# Mutating an antibody Fv against prefoldin subunit beta

Our target is prefoldin subunit beta from Pyrobaculum calidifontis: MAQVPPSLQDLANRYNQAQAQLQSVLLRKQQYEAELREVDKAISEIEKLPQDAKIFKSVGNFLVQQSRDAALQELKDRKELLELHVKTLAKQESMLREQLEKLKEELNKELAKLRGGQEAAKGGG

We start from this Fv, with its heavy chain (HC) and light chain (LC) each numbered sequentially: VH: QVQLVQSGAEVKKPGSSVKVSCKASGGIDDFASIHWVRQAPGQGLEWMGEIRIFTGRTDYNQRFKGRVTITADESTSTAYMELSSLRSEDTAVYYCARSSIDTGPGAFDIWGQGTLVTVSS VL: DIVMTQTPLSLSVTPGQPASISCRSSQSLLSLFGTNRLHWYLQKPGQSPQLLIYEGSNRFSGVPDRFSGSGSGTDFTLKISRVEAEDVGVYYCMQSILNPYTFGQGTKLEIK

Here is the predicted structure of the unmutated complex.
């Protein structure tokens, strides 16, 4: 069982934490992208309707009427919010990937120092 | 945290224009939109329009009939509202306000301090 | 335009007592996504408005839990369980389902 220096253990912990954060960001981004596709489809379908068409939705046991134009405004507002979410998560993804690459480089340097020191001690000894 | 800081009070003559600025002191990365709302002395609140930061798309209250123009400069984190063909009834305090990614469009979670615009001959 | 009607327009409340403000819209504010596009703001004397409740019932960060919002569709209520001196000001509801966004007339809350 090899002794791990505190600095190497810290780097490994930070790498694992960043990897978990990246997985979380990717999952959330995928969920928003899926909803964005559904919203785009709904906009396309509602735009085919006559301007005076009425949209109905369930509220409990009742149907509540909404105009075509109000429904389209809602969907377009939702689309833009989802696009902002995706853009923000894409930025976080990029930052985490860069962080992971830097931590990977630092881990490799610390591992090289450890291997160099261990081999010198064994050869000496 | 993020603050919206508006330009100072202005006195204008009828028929002129005013351009009010609104600077976000923390950047605008999580802004969904910036809105402009005015309040005439002793009166309620009136929504004037918005700019959506991600797309640059604007939507205006038709009551202003093309007199209002809202813009944003992402490099300076500053939004602007220009109201043209000023009338005495345009005397009001003009606020900028944001919707964020967290509260979504339509919920104004941060407001500027307001800019008094006085229109008099 | 969607008309937002608040009642009462003025309240005078003894500190520690509850207060209730009604907001009614001329059209449903319930979105296709099941959220109500109705928001409550407080404008304290000499200040900018501040968000209290968004989407009908969600308390904004930092707002005391004595504030609550309820209702759906066209009828909404803001409740303050125990009014404090710092709650004075004008309360506005606002809809964000249809351009132009519109506010209620405001309800002025005063301490007796």
């Amino acid at each position: 069982m090899a002794q791990v220096p505190p600095s190497l253990q810290d780097l490994a912990n930070r790498y694992n934490q960043a990897q978990a954060q990246l997985q979380s960001v990717l999952l959330r981004k995928q969920q928003y992208e899926a909803e964005l596709r559904e919203v785009d489809k709904a906009i396309s379908e509602i735009e085919k309707l006559p301007q005076d068409a009425k949209i109905f939705k369930s509220v409990g046991n009742f149907l509540v009427q909404q105009s075509r134009d109000a429904a389209l405004q809602e969907l377009k507002d939702r689309k833009e919010l989802l696009e902002l979410h995706v853009k923000t998560l894409a930025k976080q993804e990029s930052m985490l990937r860069e962080q992971l690459e830097k931590l990977k480089e630092e881990l490799n340097k610390e591992l090289a120092k450890l291997r160099g020191g261990q081999e010198a001690a064994k050869g000496g000894g | 945290q993020v603050q919206l800081v508006q330009s100072g009070a202005e006195v204008k003559k009828p028929g002129s224009s005013v351009k009010v600025s609104c600077k976000a002191s923390g950047g605008i990365d999580d802004f969904a939109s910036i809105h402009w709302v005015r309040q005439a002395p002793g009166q309620g609140l009136e929504w004037m329009g918005e700019i959506r930061i991600f797309t640059g798309r604007t939507d205006y209250n038709q009551r202003f009939k093309g007199r209002v123009t809202i813009t944003a400069d992402e490099s300076t984190s500053t939004a602007y509202m220009e109201l043209s063909s000023l009338r005495s009834e345009d005397t009001a305090v003009y606020y900028c306000a944001r919707s964020s990614i967290d509260t979504g469009p339509g919920a104004f979670d941060i407001w500027g301090q307001g800019t008094l615009v006085t229109v008099s001959s | 335009d969607i008309v937002m009607t608040q009642t009462p327009l003025s309240l005078s409340v003894t500190p520690g007592q509850p207060a209730s403000i009604s907001c009614r819209s001329s059209q449903s504010l319930l979105s296709l996504f099941g959220t109500n596009r109705l928001h409550w703001y407080l404008q304290k004397p000499g200040q900018s408005p501040q968000l209290l409740i968004y989407e009908g019932s969600n308390r904004f960060s930092g707002v005391p839990d004595r504030f609550s919002g309820s209702g759906s569709g066209t009828d909404f209520t803001l409740k303050i369980s125990r009014v404090e001196a710092e709650d004075v000001g004008v309360y506005y509801c606002m809809q964000s389902i249809l351009n132009p966004y519109t506010f209620g007339q405001g309800t002025k809350l005063e301490i007796k």

All the structures and binding effects here are computed predictions, and none has been measured.

## The first and second HC loops and the LC loops

Our first trial is HC p.Phe54Trp + LC p.Leu30Gln. The starting design has no reliable placement on the target, so neither old residue has contacts we can name. Predicted affinity stays equally poor. The mutant cannot be placed either, and the start remains our working design.

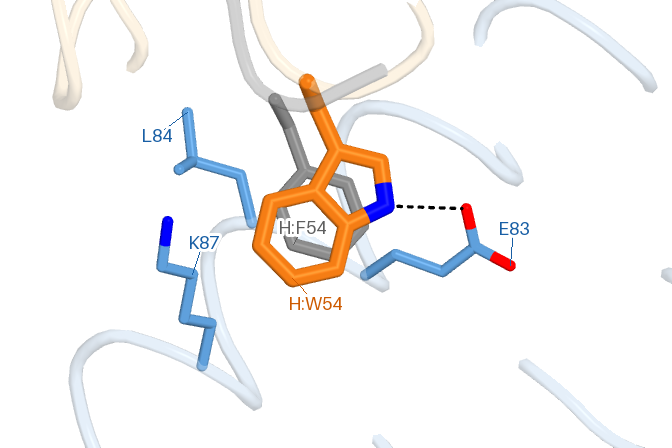
HC p.Phe54Trp near target Glu83, Leu84 and Lys87, with the old side chain gray, the new one orange and target residues blue. Each close-up shows one of several predicted models, with close polar atoms joined by dashes; the text goes by what most predictions agree on, which may be fewer bonds.

Trial 2 is HC p.Ile28Phe + LC p.Asn99Thr, again with no old contacts to go on. Predicted affinity increases, and this becomes the working design. We now have a credible pose, where the backbone of LC Thr99 hydrogen-bonds to target Gln73 and HC Phe28 has no consistent partner. This trial alone cannot divide the credit.

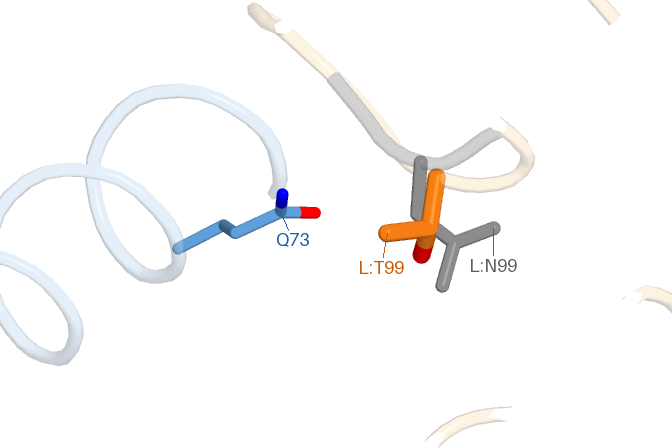
LC p.Asn99Thr beside target Gln73.

Trial 3 brings HC p.Phe54Tyr + HC p.Thr55Ser. The phenylalanine rests against target Glu83 and Lys87, the threonine against Glu80. Predicted affinity is about the same, so we keep neither mutation. HC Tyr54 meets target Leu84 and HC Ser55 hydrogen-bonds to Glu80, but HC Arg57 loses its salt bridge to Glu80 and approaches the positive target Lys79. Gains and losses may cancel.

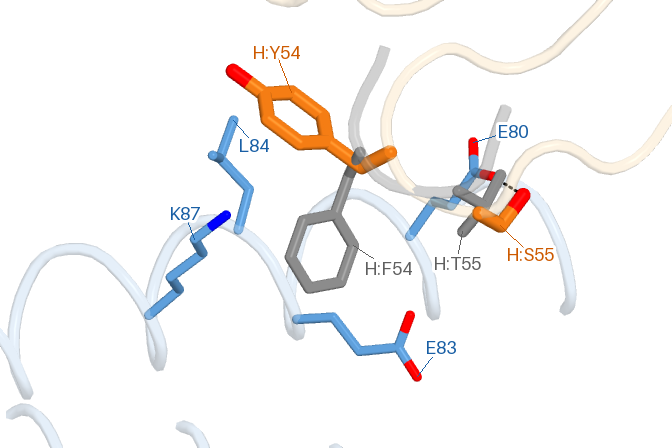
HC p.Phe54Tyr + HC p.Thr55Ser with target Glu80, Glu83, Leu84 and Lys87.

In trial 4 we have LC p.Leu32Gln. The leucine touches target Gln66, Ala71 and Glu74, and its backbone hydrogen-bonds to Lys57 and Glu74. The mutant comes out level in the prediction and is set aside. Glutamine lies against target Lys57, Glu74 and Leu75, bonding to Glu74 and the Ala71 backbone. These polar links plausibly make up for the leucine's lost contacts.

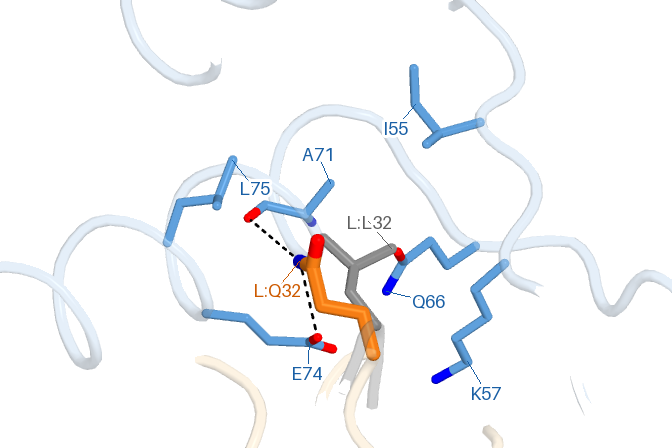
LC p.Leu32Gln among target Lys57, Gln66, Ala71, Glu74 and Leu75.

Trial 5, HC p.Phe54Glu, puts an acid in place of the ring that meets target Glu83 and Lys87. Predicted affinity hardly moves, and the working design stands. Glutamate touches target Leu84 and forms a salt bridge with Lys87, which perhaps offsets the packing that HC Arg52 and Thr55 lose against target Glu80.

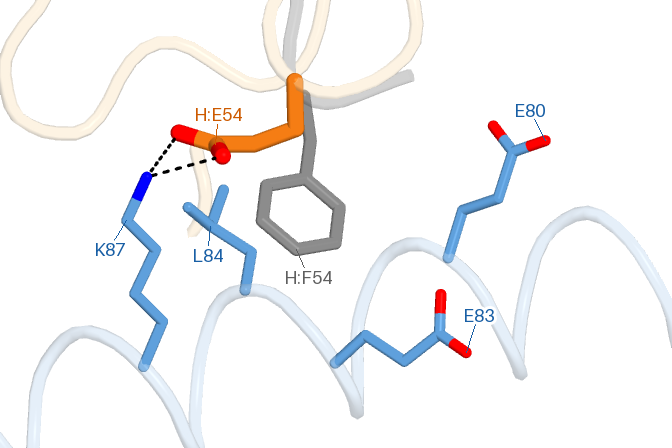
HC p.Phe54Glu with target Glu80, Glu83, Leu84 and Lys87.

Trial 6 takes HC p.Phe54Tyr alone, adding a hydroxyl to that same ring beside target Glu83 and Lys87. It is predicted to bind about as tightly, so phenylalanine stays. Tyrosine keeps the same partners, and its hydroxyl seems to find nothing useful to do.

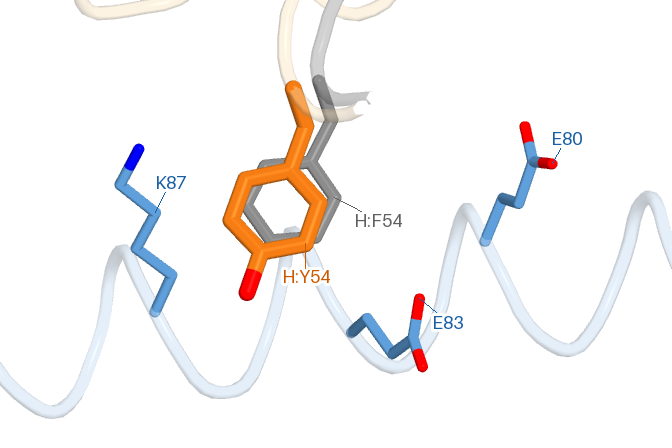
HC p.Phe54Tyr beside target Glu80, Glu83 and Lys87.

For trial 7 we move to LC p.Gly56Ala, where the glycine has no regular contact with the target. Predicted affinity is essentially unchanged, and we keep glycine. Alanine finds no partner either, so the added methyl probably lies outside the interface.

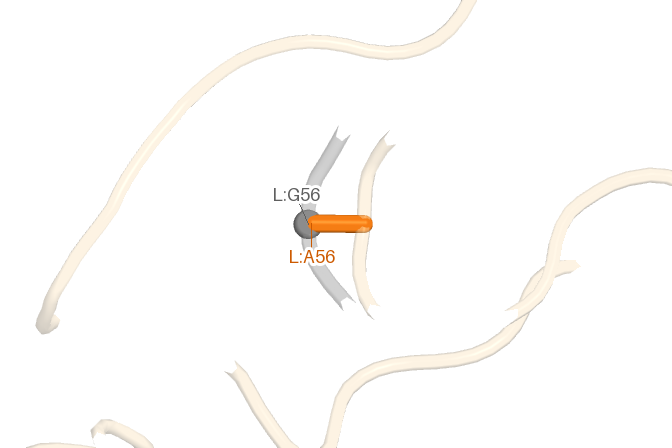
LC p.Gly56Ala, with no target residue near enough to draw.

## The first and third LC loops and the second and third HC loops

Trial 8 is LC p.Leu32Asn, back at the leucine that touches target Gln66, Ala71 and Glu74 and bonds through its backbone to Lys57 and Glu74. Predicted affinity falls, and leucine stays. No dependable pose remains to inspect. Since glutamine is tolerated, polarity alone is an unlikely cause; asparagine may lack both leucine's greasy surface and glutamine's reach.

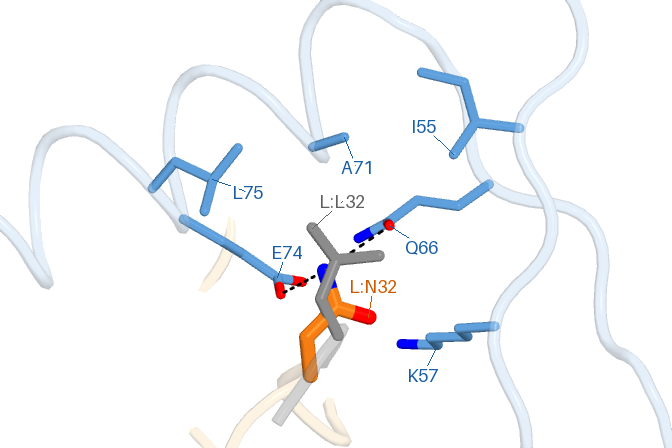
LC p.Leu32Asn among target Lys57, Gln66, Ala71, Glu74 and Leu75.

In trial 9, HC p.Ile101Arg replaces a side chain lying against target Leu81, Leu84 and His85. Predicted affinity holds steady, and the mutation is not adopted. Arginine gives up His85 but still meets the leucines, presumably because its long hydrocarbon stem can stand in for isoleucine.

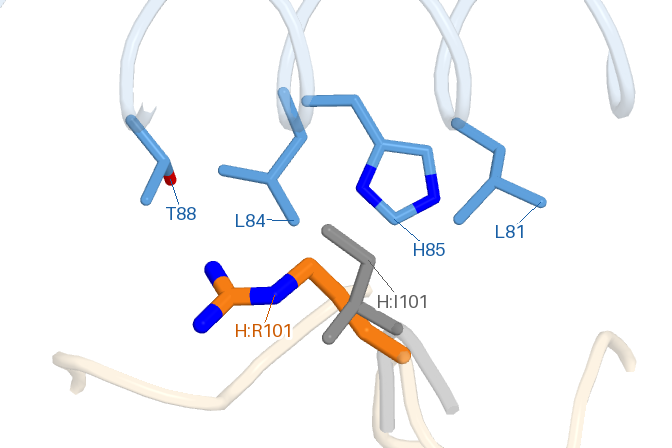
HC p.Ile101Arg with target Leu81, Leu84, His85 and Thr88.

Trial 10 is HC p.Thr55Asn, at the threonine resting on target Glu80. This mutant is predicted to bind slightly more weakly, so we keep threonine. The pose becomes uncertain. With serine tolerated in trial 3, we might infer that a small hydroxyl-bearing side chain fits here better than an amide.

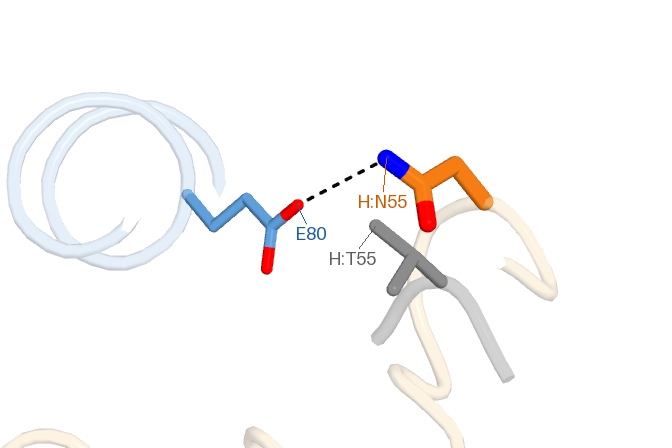
HC p.Thr55Asn next to target Glu80.

Trial 11, LC p.Thr99Asn, restores the starting residue where the threonine's backbone bonds to target Gln73. Predicted affinity decreases slightly, and threonine stays. The pose is no longer reliable even with HC Phe28 present, so LC Thr99 earns some credit for trial 2. Any residue has a backbone, but threonine's branched side chain may help position it.

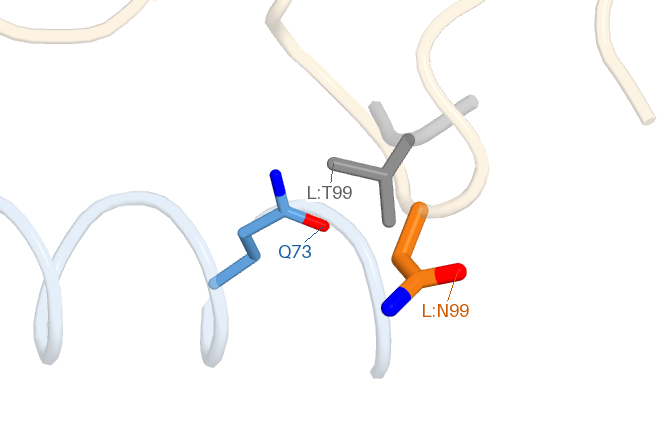
LC p.Thr99Asn next to target Gln73.

Trial 12 is LC p.Phe33Tyr, on a ring that leans against target Glu74 and Arg78. Predicted affinity rises, giving us a new working design. Tyrosine keeps those partners, adds target Lys57, and bonds through its backbone to Glu74. A more polar residue may suit these charged surroundings, although we see no bond from the hydroxyl itself.

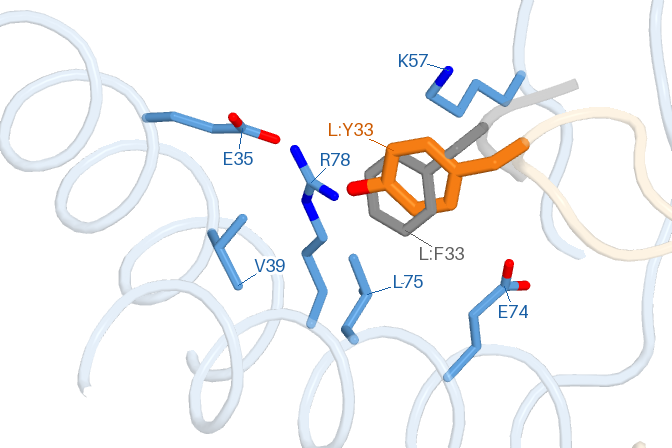
LC p.Phe33Tyr among target Glu35, Val39, Lys57, Glu74, Leu75 and Arg78.

In trial 13, HC p.Gly104Arg changes a glycine with no lasting target contact. It comes out slightly ahead in the prediction and joins the working design. Arginine has no lasting contact either, and LC Leu32 slips off target Gln66, so the contacts do not explain this small gain.

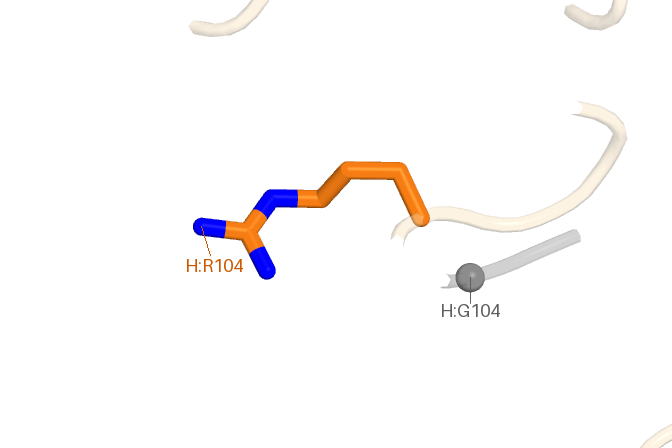
HC p.Gly104Arg, with no target residue within drawing range.

Trial 14 combines LC p.Leu32Asn + LC p.Leu98Asn. LC Leu32 now touches target Lys57, Ala71, Glu74 and Leu75, with its backbone bonds intact, while LC Leu98 meets target Asp69 and Ala70. Predicted affinity falls sharply, and we keep both leucines. The Fv can no longer be placed with confidence, possibly through lost nonpolar packing. LC Asn32 is already unfavorable alone; the share due to LC Asn98 is unknown.

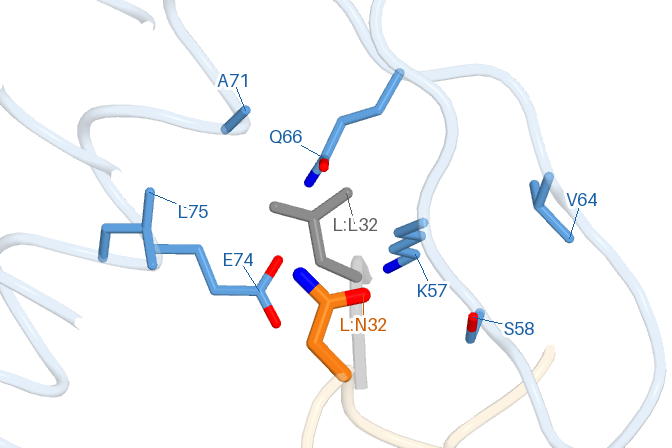
LC p.Leu32Asn with target Lys57, Val64, Gln66, Ala71, Glu74 and Leu75.

## The first loop of each chain and the third HC loop

Trial 15 is HC p.Phe31Tyr, where the phenylalanine has no stable target partner. The mutant is predicted to bind more tightly and becomes the working design. Tyrosine settles against target Leu81, Leu84 and His85 and hydrogen-bonds to His85 and Thr88. Nearby, HC Asp30, Arg52 and Phe54 gain packing with target Leu84, Asp77 and Glu83, respectively. The hydroxyl probably anchors the ring on this helix and draws its neighbors in.

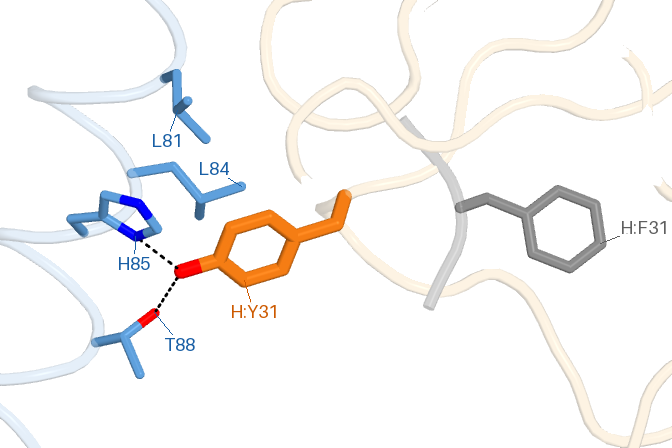
HC p.Phe31Tyr with target Leu81, Leu84, His85 and Thr88, the old binder overlaid on the new pose.

Trial 16 pairs HC p.Asp30Leu + LC p.Tyr33Asp. The aspartate touches target Leu84 and forms a salt bridge with Lys87; the tyrosine meets target Lys57, Glu74 and Arg78. Predicted affinity is about the same, and neither is kept. HC Leu30 retains Leu84 without the salt bridge, and LC Asp33 only grazes target Val59. New packing of LC Leu32 against target Val64 and Gln66 may compensate, but the contacts do not fully explain the tie.

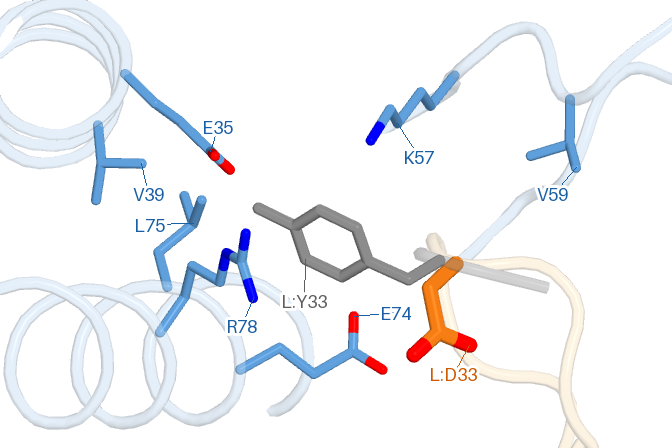
LC p.Tyr33Asp with target Lys57, Val59, Glu74, Leu75 and Arg78.

In trial 17, HC p.Tyr31Val replaces the ring that covers target Leu81, Leu84 and His85 and bonds to His85 and Thr88. The mutation is expected to reduce affinity greatly, so tyrosine stays. Valine makes no persistent contact, and the neighboring packing gained in trial 15 disappears. It is probably too short, and it has no hydroxyl to offer.

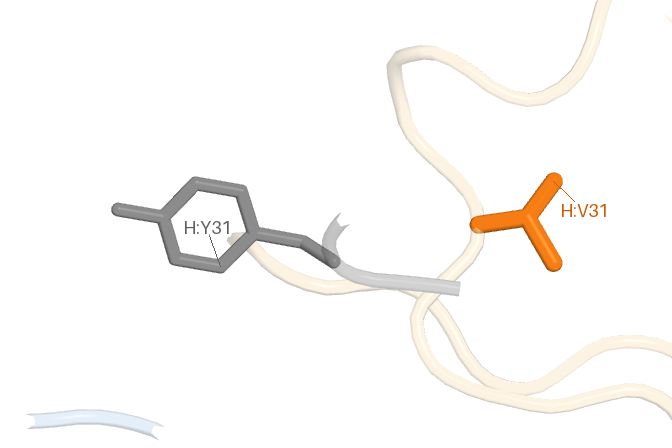
HC p.Tyr31Val, the old binder overlaid on the new pose, with no target residue close enough to draw.

Trial 18 is HC p.Tyr31Phe + HC p.Thr103Val. The tyrosine holds target Leu81, Leu84, His85 and Thr88, while the threonine has no steady partner. The pair comes out far behind in the prediction and is dropped. Neither new residue engages the target consistently, and the same neighboring packing is lost, though HC Asp102 gains a hydrogen bond to target His85. Trial 15 points to the missing tyrosine hydroxyl, but HC Val103 may contribute.

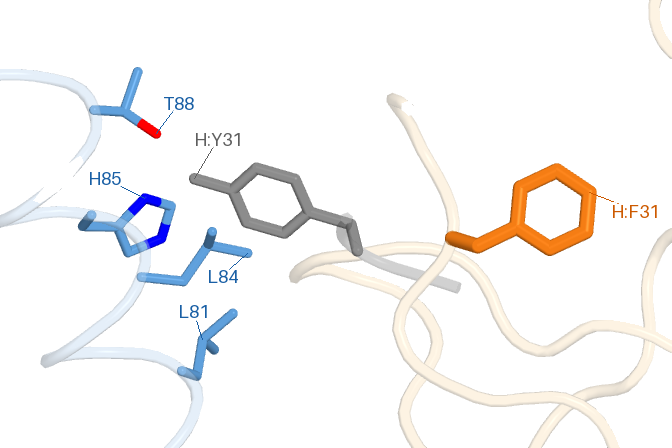
HC p.Tyr31Phe with target Leu81, Leu84, His85 and Thr88.

## The whole interface

Our best design is the one from trial 15, carrying HC p.Ile28Phe + HC p.Phe31Tyr + HC p.Gly104Arg + LC p.Phe33Tyr + LC p.Asn99Thr. It has a confidently modelled interface and is predicted to bind far more tightly than the start.

Here is its sequence: VH: QVQLVQSGAEVKKPGSSVKVSCKASGGFDDYASIHWVRQAPGQGLEWMGEIRIFTGRTDYNQRFKGRVTITADESTSTAYMELSSLRSEDTAVYYCARSSIDTRPGAFDIWGQGTLVTVSS VL: DIVMTQTPLSLSVTPGQPASISCRSSQSLLSLYGTNRLHWYLQKPGQSPQLLIYEGSNRFSGVPDRFSGSGSGTDFTLKISRVEAEDVGVYYCMQSILTPYTFGQGTKLEIK

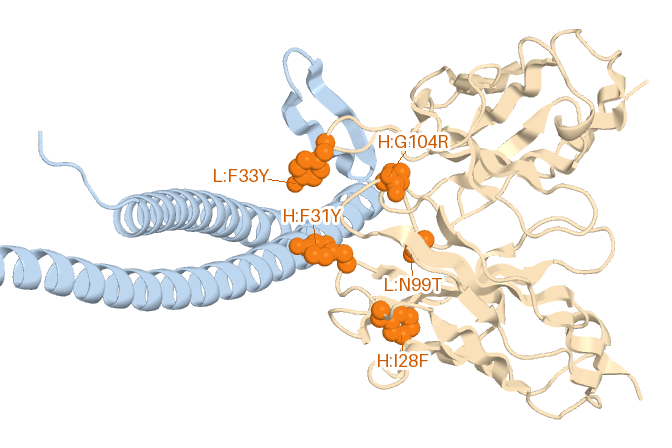
The whole final complex, with the target pale blue, the binder pale orange and side chains that differ from the start as orange spheres.

So what does this target want? The predictions most clearly favor tyrosine at HC 31, with a ring for target Leu81 and Leu84 and a hydroxyl for His85 and Thr88. Along the same helix, the modelled interface answers acids with positive charge: HC Arg52 and Arg57 pair with target Asp77 and Glu80, and LC Arg37 with Glu74, although no trial varies these arginines.

On the LC, the predictions favor leucine or glutamine at 32, beside target Lys57 and Glu74, and threonine at 99, against target Gln73. They prefer tyrosine to phenylalanine at LC 33, though a ring may be dispensable there. There is more freedom at HC 54, which accepts phenylalanine, tyrosine or glutamate, and at HC 101, which accepts isoleucine or arginine.

They argue against valine or phenylalanine at HC 31, against asparagine at LC 32, alone or together with asparagine at LC 98, and more mildly against asparagine at HC 55 or LC 99. And since a new hydrogen bond or salt bridge often leaves predicted affinity unchanged, we should judge each one alongside what its neighbors gain or lose.